Binder mutations at the surface of an OmpA family protein

The target is an OmpA family protein from Sphingomonadales.

Target sequence: MMRKFAAFALAALLAACQTVPPQTGFSPKQAAALEEAGFHREGENYELGLSDKVLFEFDKSDLTGEATQVIDHLAAVFVSVDIHGAGVQGHTDALGSDEYNQKLSERRALAVRGELVRAGLIPAEVRAQGFGETRPVASNETDEGRAQNRRVVIVVTPADAIPLTN

Starting binder sequence: MSELVRRLREQSKEKERIVKENIDSDNVSEYSFFFIYLQIELKKAKKAGASEEELEQIRELVRRALRVYRSVFRKLRAEQ

The predicted pose of the binder on its target:
């Protein structure tokens, strides 16, 4: 009886001394670097929204020279803290056809992905998806709202932040 | 004060004015682009061998821009 209680108490002590990983899935260094680069926590992820206006010329999907430098900087930040991948989401406003908007948002997401990969992220770990007009963040009934909906969002998940082995 | 620091200070004043006058997702997104631009300019100046005094002046701009960005983003989230 006494030895069974001692063994149970020891096992309970060992379980109680076990550290629990942070629920965020990001190290403090990773979180700080992402926040210093302008990312914001959204649920379990970090996200950065970039206006299409600063990334592309009007109605185009090729990055400007300035946008290329910004994306290269973000990739360098990711690599510096062992973030090896990201999600890239393209979004439009509701003007134009669903098919046109889907195609445009996909091409824009692929352009940003391509630059992240060229700048050092692992190709298989960088995802790109166009959402067309289906994910608004503001009203499509106003010019101001539509401008806010025309964006690319870079998403870093906990899975992207699991360090690779040394 | 160097010409680079003078230019960056003038740009910082104008960008800060714009985002503070109308806090919305588009303007906050554009301010984050400018904030990243300041960090790029700091790295370029360091690589080019800028004096520590010049580098610290740019770092002050970066630190201010980060504080402004966090403030306007927080206000944006509170309104959504």
């Amino acid at each position: 009886m006494m030895r069974k209680f001692a063994a149970f108490a020891l096992a309970a002590l060992l379980a109680a001394c076990q550290t629990v990983p942070p629920q965020t899935g990001f190290s403090p260094k990773q979180a700080a670097a992402l926040e210093e680069a302008g990312f914001h926590r959204e649920g379990e992820n970090y996200e950065l929204g970039l206006s299409d206006k600063v990334l592309f010329e009007f109605d185009k999907s090729d990055l400007t020279g300035e946008a290329t430098q910004v994306i290269d900087h973000l990739a360098a930040v990711f690599v510096s803290v062992d973030i090896h991948g990201a999600g890239v989401q393209g979004h439009t406003d509701a003007l134009g056809s669903d098919e046109y908007n889907q195609k445009l948002s996909e091409r824009r997401a692929l352009a940003v992905r391509g630059e992240l990969v060229r700048a050092g992220l692992i190709p298989a770990e960088v995802r790109a998806q166009g959402f067309g007009e289906t994910r608004p963040v503001a009203s499509n009934e106003t010019d101001e709202g539509r401008a806010q909906n025309r964006r690319v969002v870079i998403v870093v998940t906990p899975a992207d932040a699991i360090p690779l082995t040394n | 004060m160097s010409e680079l620091v003078r230019r960056l200070r003038e740009q910082s004043k104008e960008k800060e004015r714009i985002v503070k006058e109308n806090i919305d997702s588009d303007n906050v997104s554009e301010y984050s682009f400018f904030f990243i631009y300041l960090q790029i300019e700091l790295k370029k100046a360091k690589k080019a061998g800028a004096s520590e005094e010049e580098l610290e002046q740019i770092r002050e701009l970066v630190r201010r821009a980060l504080r402004v960005y966090r403030s306007v983003f927080r206000k944006l989230r509170a309104e959504q």

Every structure and every effect on binding described here is a computed prediction, not a measurement.

1. True or false: mutating the binder's arginine 70 to phenylalanine would boost its affinity? False; predicted affinity falls sharply. Arg70, in the binder's third helix, only grazes the target's Glu35 and Glu36, yet with Phe70 the binder cannot be placed reliably. A positive side chain may suit this acidic patch better than a nonpolar ring does. The starting design remains the reference, the best design so far, on which each round builds.

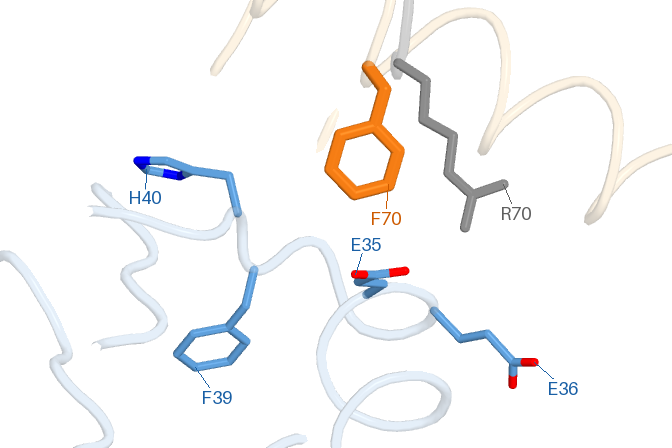
Arginine 70 to phenylalanine near the target's Glu35 and Glu36, with the old side chain gray, the new one orange and target residues blue. Only one of the repeated predictions is pictured each time, with dashes for its possible hydrogen bonds; the text goes by what most predictions agree on, which may be fewer bonds.

2. What would you predict for target engagement on mutating aspartate 24 to threonine? Probably much stronger engagement. This binder loop position makes no consistent contact with the target before or after the mutation, so the contacts do not explain the gain. Thr24 is carried forward in the new reference.

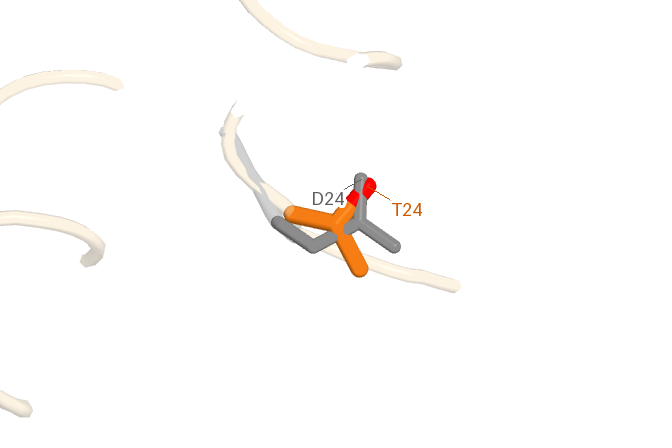
Aspartate 24 to threonine, with the old binder laid onto the new pose and no target residue near enough to draw.

3. Is the effect of phenylalanine 35 to isoleucine on affinity positive, negative or null? Strongly negative, by prediction. Phe35, in the binder's second helix, rests against Glu36 and Ala37 on a target helix, whereas the Ile35 variant has no dependable modelled position. A smaller, branched side chain probably cannot cover the surface that the flat ring does. The reference keeps Phe35.

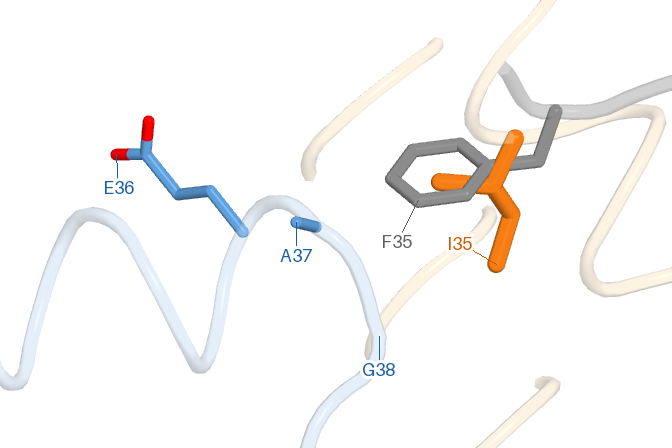
Phenylalanine 35 to isoleucine beside the target's Glu36, Ala37 and Gly38.

4. Would you say that glutamate 30 to aspartate leaves the target bound more firmly than the reference does? No, the modelled hold is far less firm. Glu30, in the binder's second helix, leans on the target's Val54, which Asp30 scarcely reaches. The binder's Gln39 also loses its hydrogen bond to the backbone of target Glu36. Since the charge is unchanged, the likely cause is aspartate's shorter reach or its poorer fit in a helix. Glu30 stays.

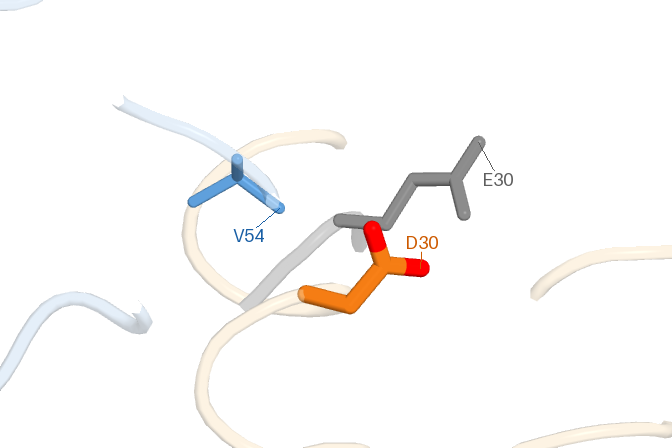
Glutamate 30 to aspartate next to the target's Val54.

5. Is the interaction likely to be reinforced by aspartate 26 to threonine? No, it is predicted to stay about as it is. Asp26, in the binder's second helix, hydrogen-bonds to the target's Ser51 and lies against Lys53. Thr26 merely brushes the target's Ser51, Ala147 and Gln148, which suggests that the hydrogen bond is dispensable. With no gain, the reference is unchanged.

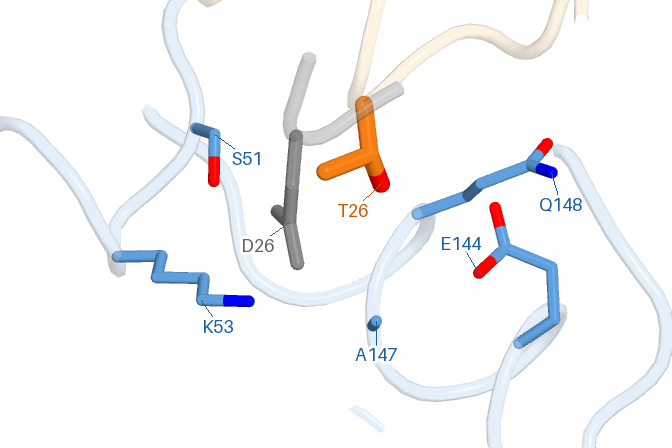
Aspartate 26 to threonine among the target's Ser51, Lys53, Ala147 and Gln148.

6. Do serine 29 to histidine and glutamate 30 to serine together make a better binder? No, the predicted binder is much worse. In the second helix, Ser29 hydrogen-bonds to the backbone of target Ser51, on a strand, and touches Val54. His29 lies along the target's Gly49, Leu50 and Ser51 without that bond, while Ser30 keeps little of Glu30's contact with Val54. A new salt bridge from binder Asp26 to target Lys53 does not compensate. Either mutation could be responsible, and neither is kept.

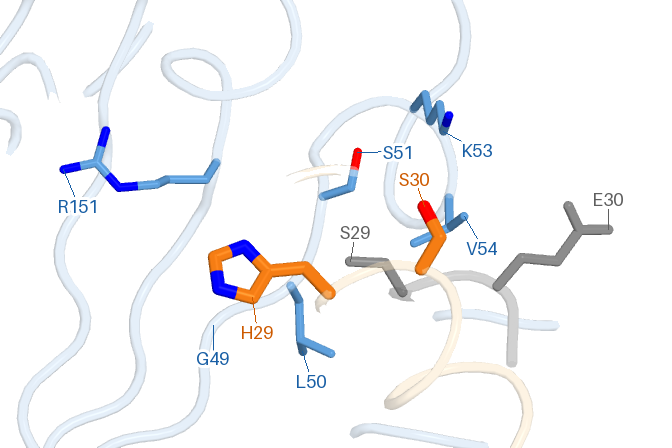
Serine 29 to histidine and glutamate 30 to serine, facing the target's Gly49, Leu50, Ser51, Lys53 and Val54.

7. True or false: aspartate 26 to arginine would raise affinity? False; computed affinity drops steeply. The binder's Arg26 reaches the target's Ala147 and Gln148, but gives up the hydrogen bond to Ser51 and brings a positive charge against Lys53. Several other contacts shift too. Threonine loses the same bond without clear cost in round 5, so charge repulsion or bulk is the more plausible cause. Asp26 stays.

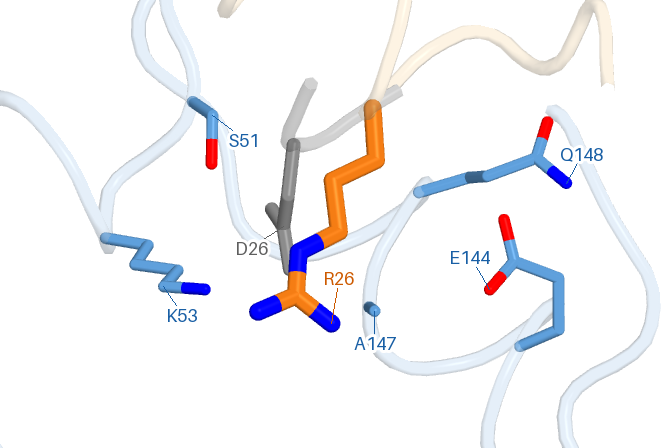
Aspartate 26 to arginine near the target's Ser51, Lys53, Ala147 and Gln148.

8. What happens to engagement when phenylalanine 33 to tyrosine is paired with arginine 70 to isoleucine? It is expected to be far weaker. Phe33, in the binder's second helix, nestles in a mostly nonpolar target patch formed by Leu50, Val54, Glu66, Ala67 and Val70. The variant yields no trustworthy complex. Burying tyrosine's hydroxyl could be costly, as could removing Arg70 from its acidic neighbours, but this round cannot separate the two. Both mutations are dropped.

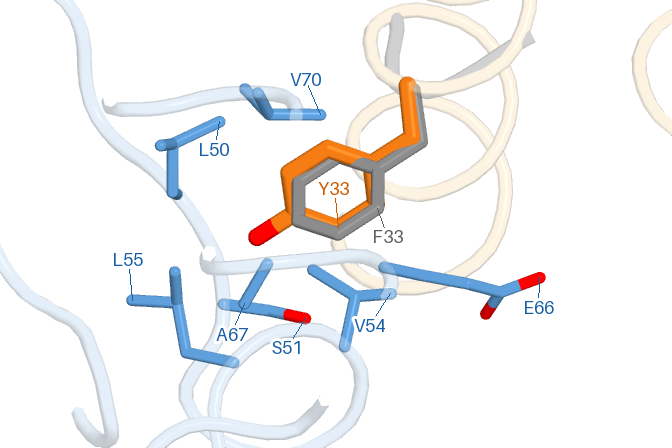
Phenylalanine 33 to tyrosine, with the variant laid onto the earlier pose, among the target's Leu50, Val54, Glu66, Ala67 and Val70.

9. Is serine 29 to proline positive, negative or null for affinity? The predicted effect is large and negative. The binder's Ser29 fits against the target's Ser51 and Val54 and bonds to the Ser51 backbone; with proline, no reliable binding arrangement emerges. Proline has neither a hydroxyl nor a backbone amide hydrogen, so it may both remove that bond and disturb the helix. The reference keeps serine.

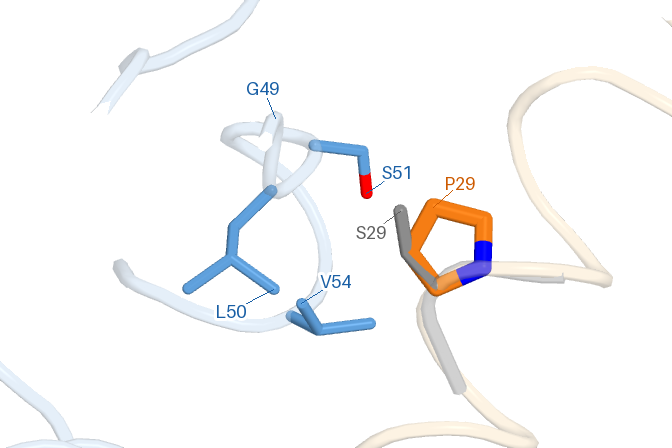
Serine 29 to proline, with the variant laid onto the earlier pose, beside the target's Gly49, Leu50, Ser51 and Val54.

10. Do you think lysine 43 to leucine leaves the target held more firmly? Yes, more firmly, according to the prediction. Lys43, in the binder's second helix, has no lasting target contact, and Leu43 only skims the target's His73. Packing is actually lost between binder Gln39 and target His73, and between binder Tyr69 and target His40. Leucine may steady the helix, but the contacts offer no clear explanation. Leu43 joins the reference.

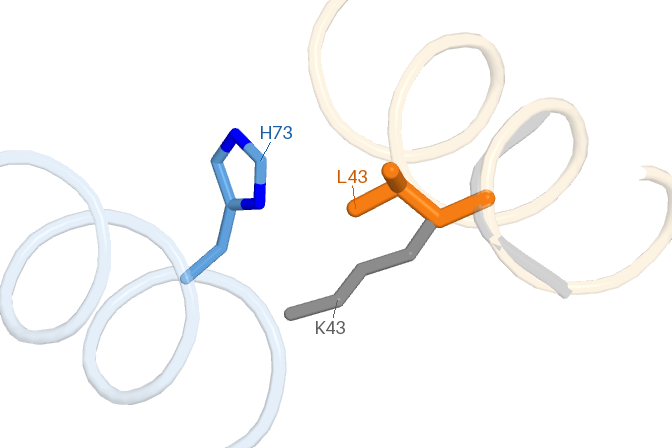
Lysine 43 to leucine near the target's His73.

11. Are serine 32 to tyrosine and phenylalanine 73 to leucine likely to reinforce the interaction? Yes, the modelled interaction is greatly reinforced. In the binder's second helix, Ser32 hardly meets the target's Leu50, whereas Tyr32 lies against Leu48 and Leu50 and hydrogen-bonds to the backbone of Ala37. In the third helix, Leu73 retains little of Phe73's contact with target His40. Binder Arg70 gains a hydrogen bond to the target's Glu35 backbone, while binder Tyr69 loses one to the Gly38 backbone. Tyrosine's ring and polar tip seem well matched to this site, though neither mutation is tested alone. Both enter the reference.

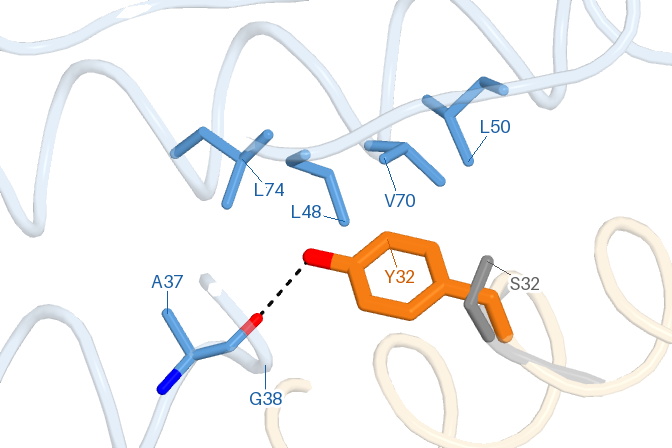
Serine 32 to tyrosine among the target's Ala37, Leu48 and Leu50.

12. Does glutamine 80 to valine make this a better binder? No, it is predicted to be much the same. Gln80, the binder's last residue, touches the target's Val137 and hydrogen-bonds to Gln148. Val80 instead settles against Ala138 in a target loop. An exposed hydrogen bond at a chain end may be worth little, because water competes for it. The reference retains Gln80.

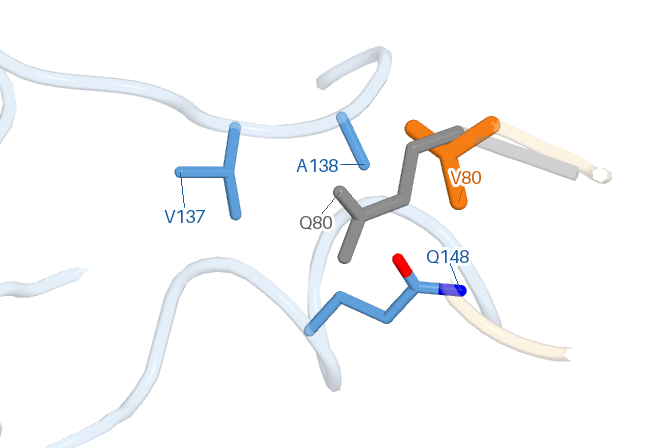
Glutamine 80 to valine beside the target's Val137, Ala138 and Gln148.

13. True or false: serine 25 to leucine would increase affinity? False; predicted affinity stays about level. Ser25, at the start of the binder's second helix, contacts the target's Gln148 and bonds through its own backbone to Glu144. Leu25 lacks that bond but rests on both Ser51 and Gln148 of the target. Elsewhere, the binder's Ser29 and Arg77 gain packing while Thr24 and Leu76 lose it, so the changes may cancel. Ser25 stays.

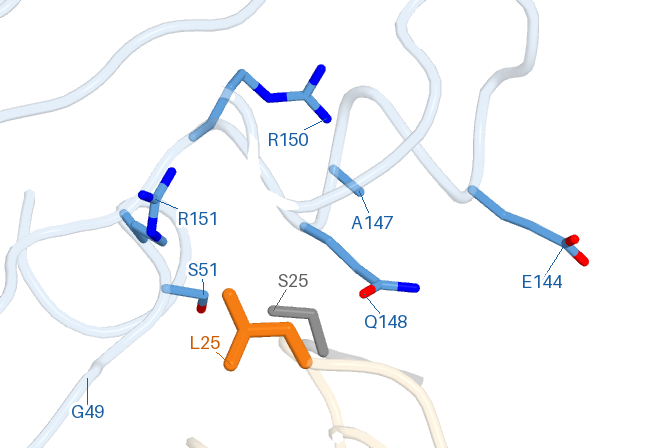
Serine 25 to leucine near the target's Ser51, Glu144 and Gln148.

14. How should engagement respond to aspartate 26 to glutamate together with tyrosine 32 to proline? The prediction is much weaker engagement. The binder's Glu26 lets go of the target's Ser51 and Lys53. Pro32 still meets the target's Leu48 and Leu50, but loses the bond to Ala37 and may distort its own helix. Binder Ser29 also loses its hydrogen bond, and a new salt bridge from binder Glu30 to target Lys53 is not enough to compensate. Proline is a plausible cause, though it is not isolated here. Neither mutation is kept.

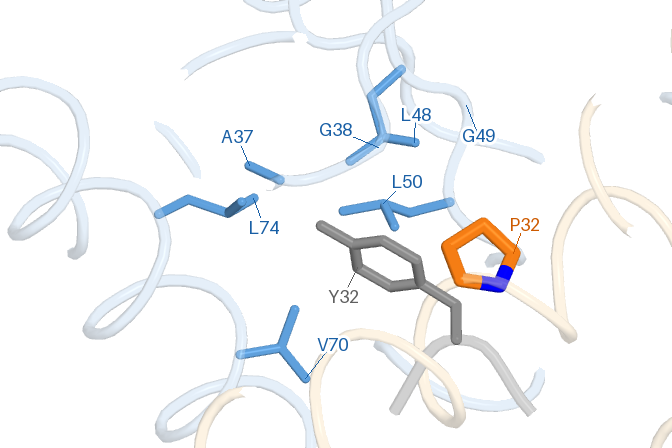
Tyrosine 32 to proline facing the target's Ala37, Leu48 and Leu50.

15. Is the combined effect of tyrosine 32 to arginine and leucine 73 to lysine positive, negative or null? Negative, with a large fall in computed affinity. The variant has no convincing placement on the target. Arg32 would bring a charge to the target leucines that Tyr32 covers, which is probably unfavorable. Lys73 adds another where Leu73 lightly touches target His40, and may contribute as well. The reference stands.

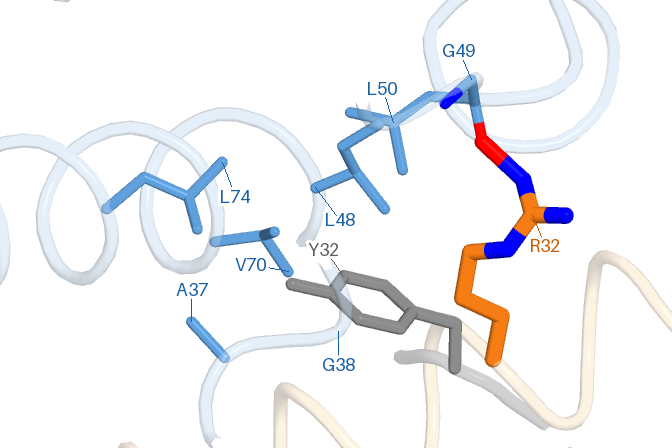
Tyrosine 32 to arginine among the target's Ala37, Leu48, Leu50, Val70 and Leu74.

16. Would you expect threonine 24 to lysine with phenylalanine 33 to methionine to grip the target more firmly? No, the predicted grip is about equally firm. In this reference, binder Thr24 lies against target Glu144, and Lys24 does the same. Met33 preserves Phe33's contacts with the target's Val54, Glu66, Ala67 and Val70, though not Leu50. A flexible nonpolar chain can apparently stand in for the ring, at least in this pairing. Neither mutation is adopted.

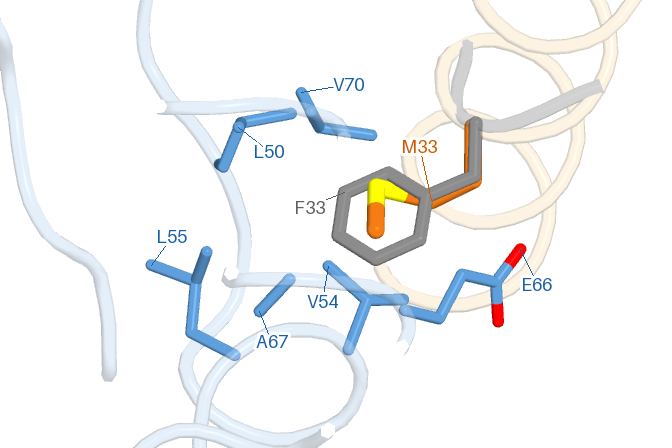
Phenylalanine 33 to methionine among the target's Leu50, Val54, Glu66, Ala67 and Val70.

17. Is glutamine 80 to leucine likely to reinforce the interaction? No, modelled binding is left roughly as it is. The binder's Leu80 spreads over the target's Val137, Ala138 and Gln148 but gives up glutamine's hydrogen bond to Gln148. Together with the valine of round 12, this suggests a tolerant position. Gln80 remains.

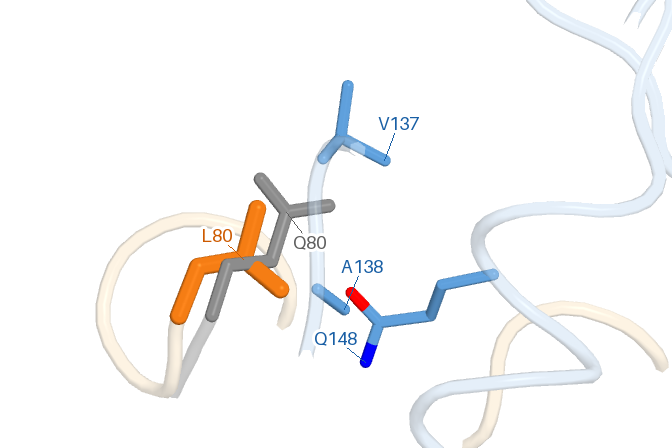
Glutamine 80 to leucine beside the target's Val137, Ala138 and Gln148.

The best design overall is the reference from round 11, which is predicted to bind far better than the start. It carries aspartate 24 to threonine, serine 32 to tyrosine, lysine 43 to leucine and phenylalanine 73 to leucine.

Final binder sequence: MSELVRRLREQSKEKERIVKENITSDNVSEYYFFFIYLQIELLKAKKAGASEEELEQIRELVRRALRVYRSVLRKLRAEQ

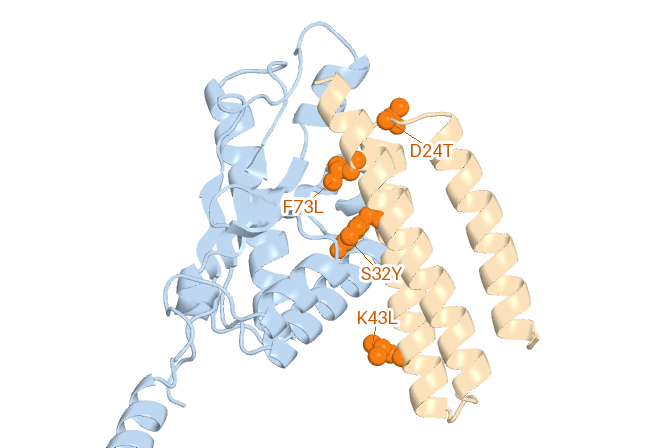
The whole final complex, with the target pale blue, the binder pale orange and the side chains that differ from the start as orange spheres.

For this target, the predictions favor a binder whose second helix carries most of the interface. They favor a small hydrogen-bonding serine at 29, the reach of glutamate at 30, a large nonpolar side chain at 33 and phenylalanine's ring at 35. At 32 they favor tyrosine, seen together with Leu73, covering the target's Leu48 and Leu50 while bonding to the Ala37 backbone. Thr24 and Leu43 are also preferred, for reasons the contacts leave open.

In the third helix, the predictions favor keeping Arg70 beside the target's Glu35 and Glu36. The binder's Ile36, Gln39 and Ile40 meet target His73, and its Arg77 forms a salt bridge with target Glu42, but these positions are never varied. Binder positions 25 and 80 accept the nonpolar replacements tried.

The predictions argue against arginine at 26, close to the target's Lys53, and against proline at 29, aspartate at 30, isoleucine at 35 and phenylalanine at 70. Proline or arginine at 32 and tyrosine at 33 also look best avoided, although that evidence comes only from paired mutations.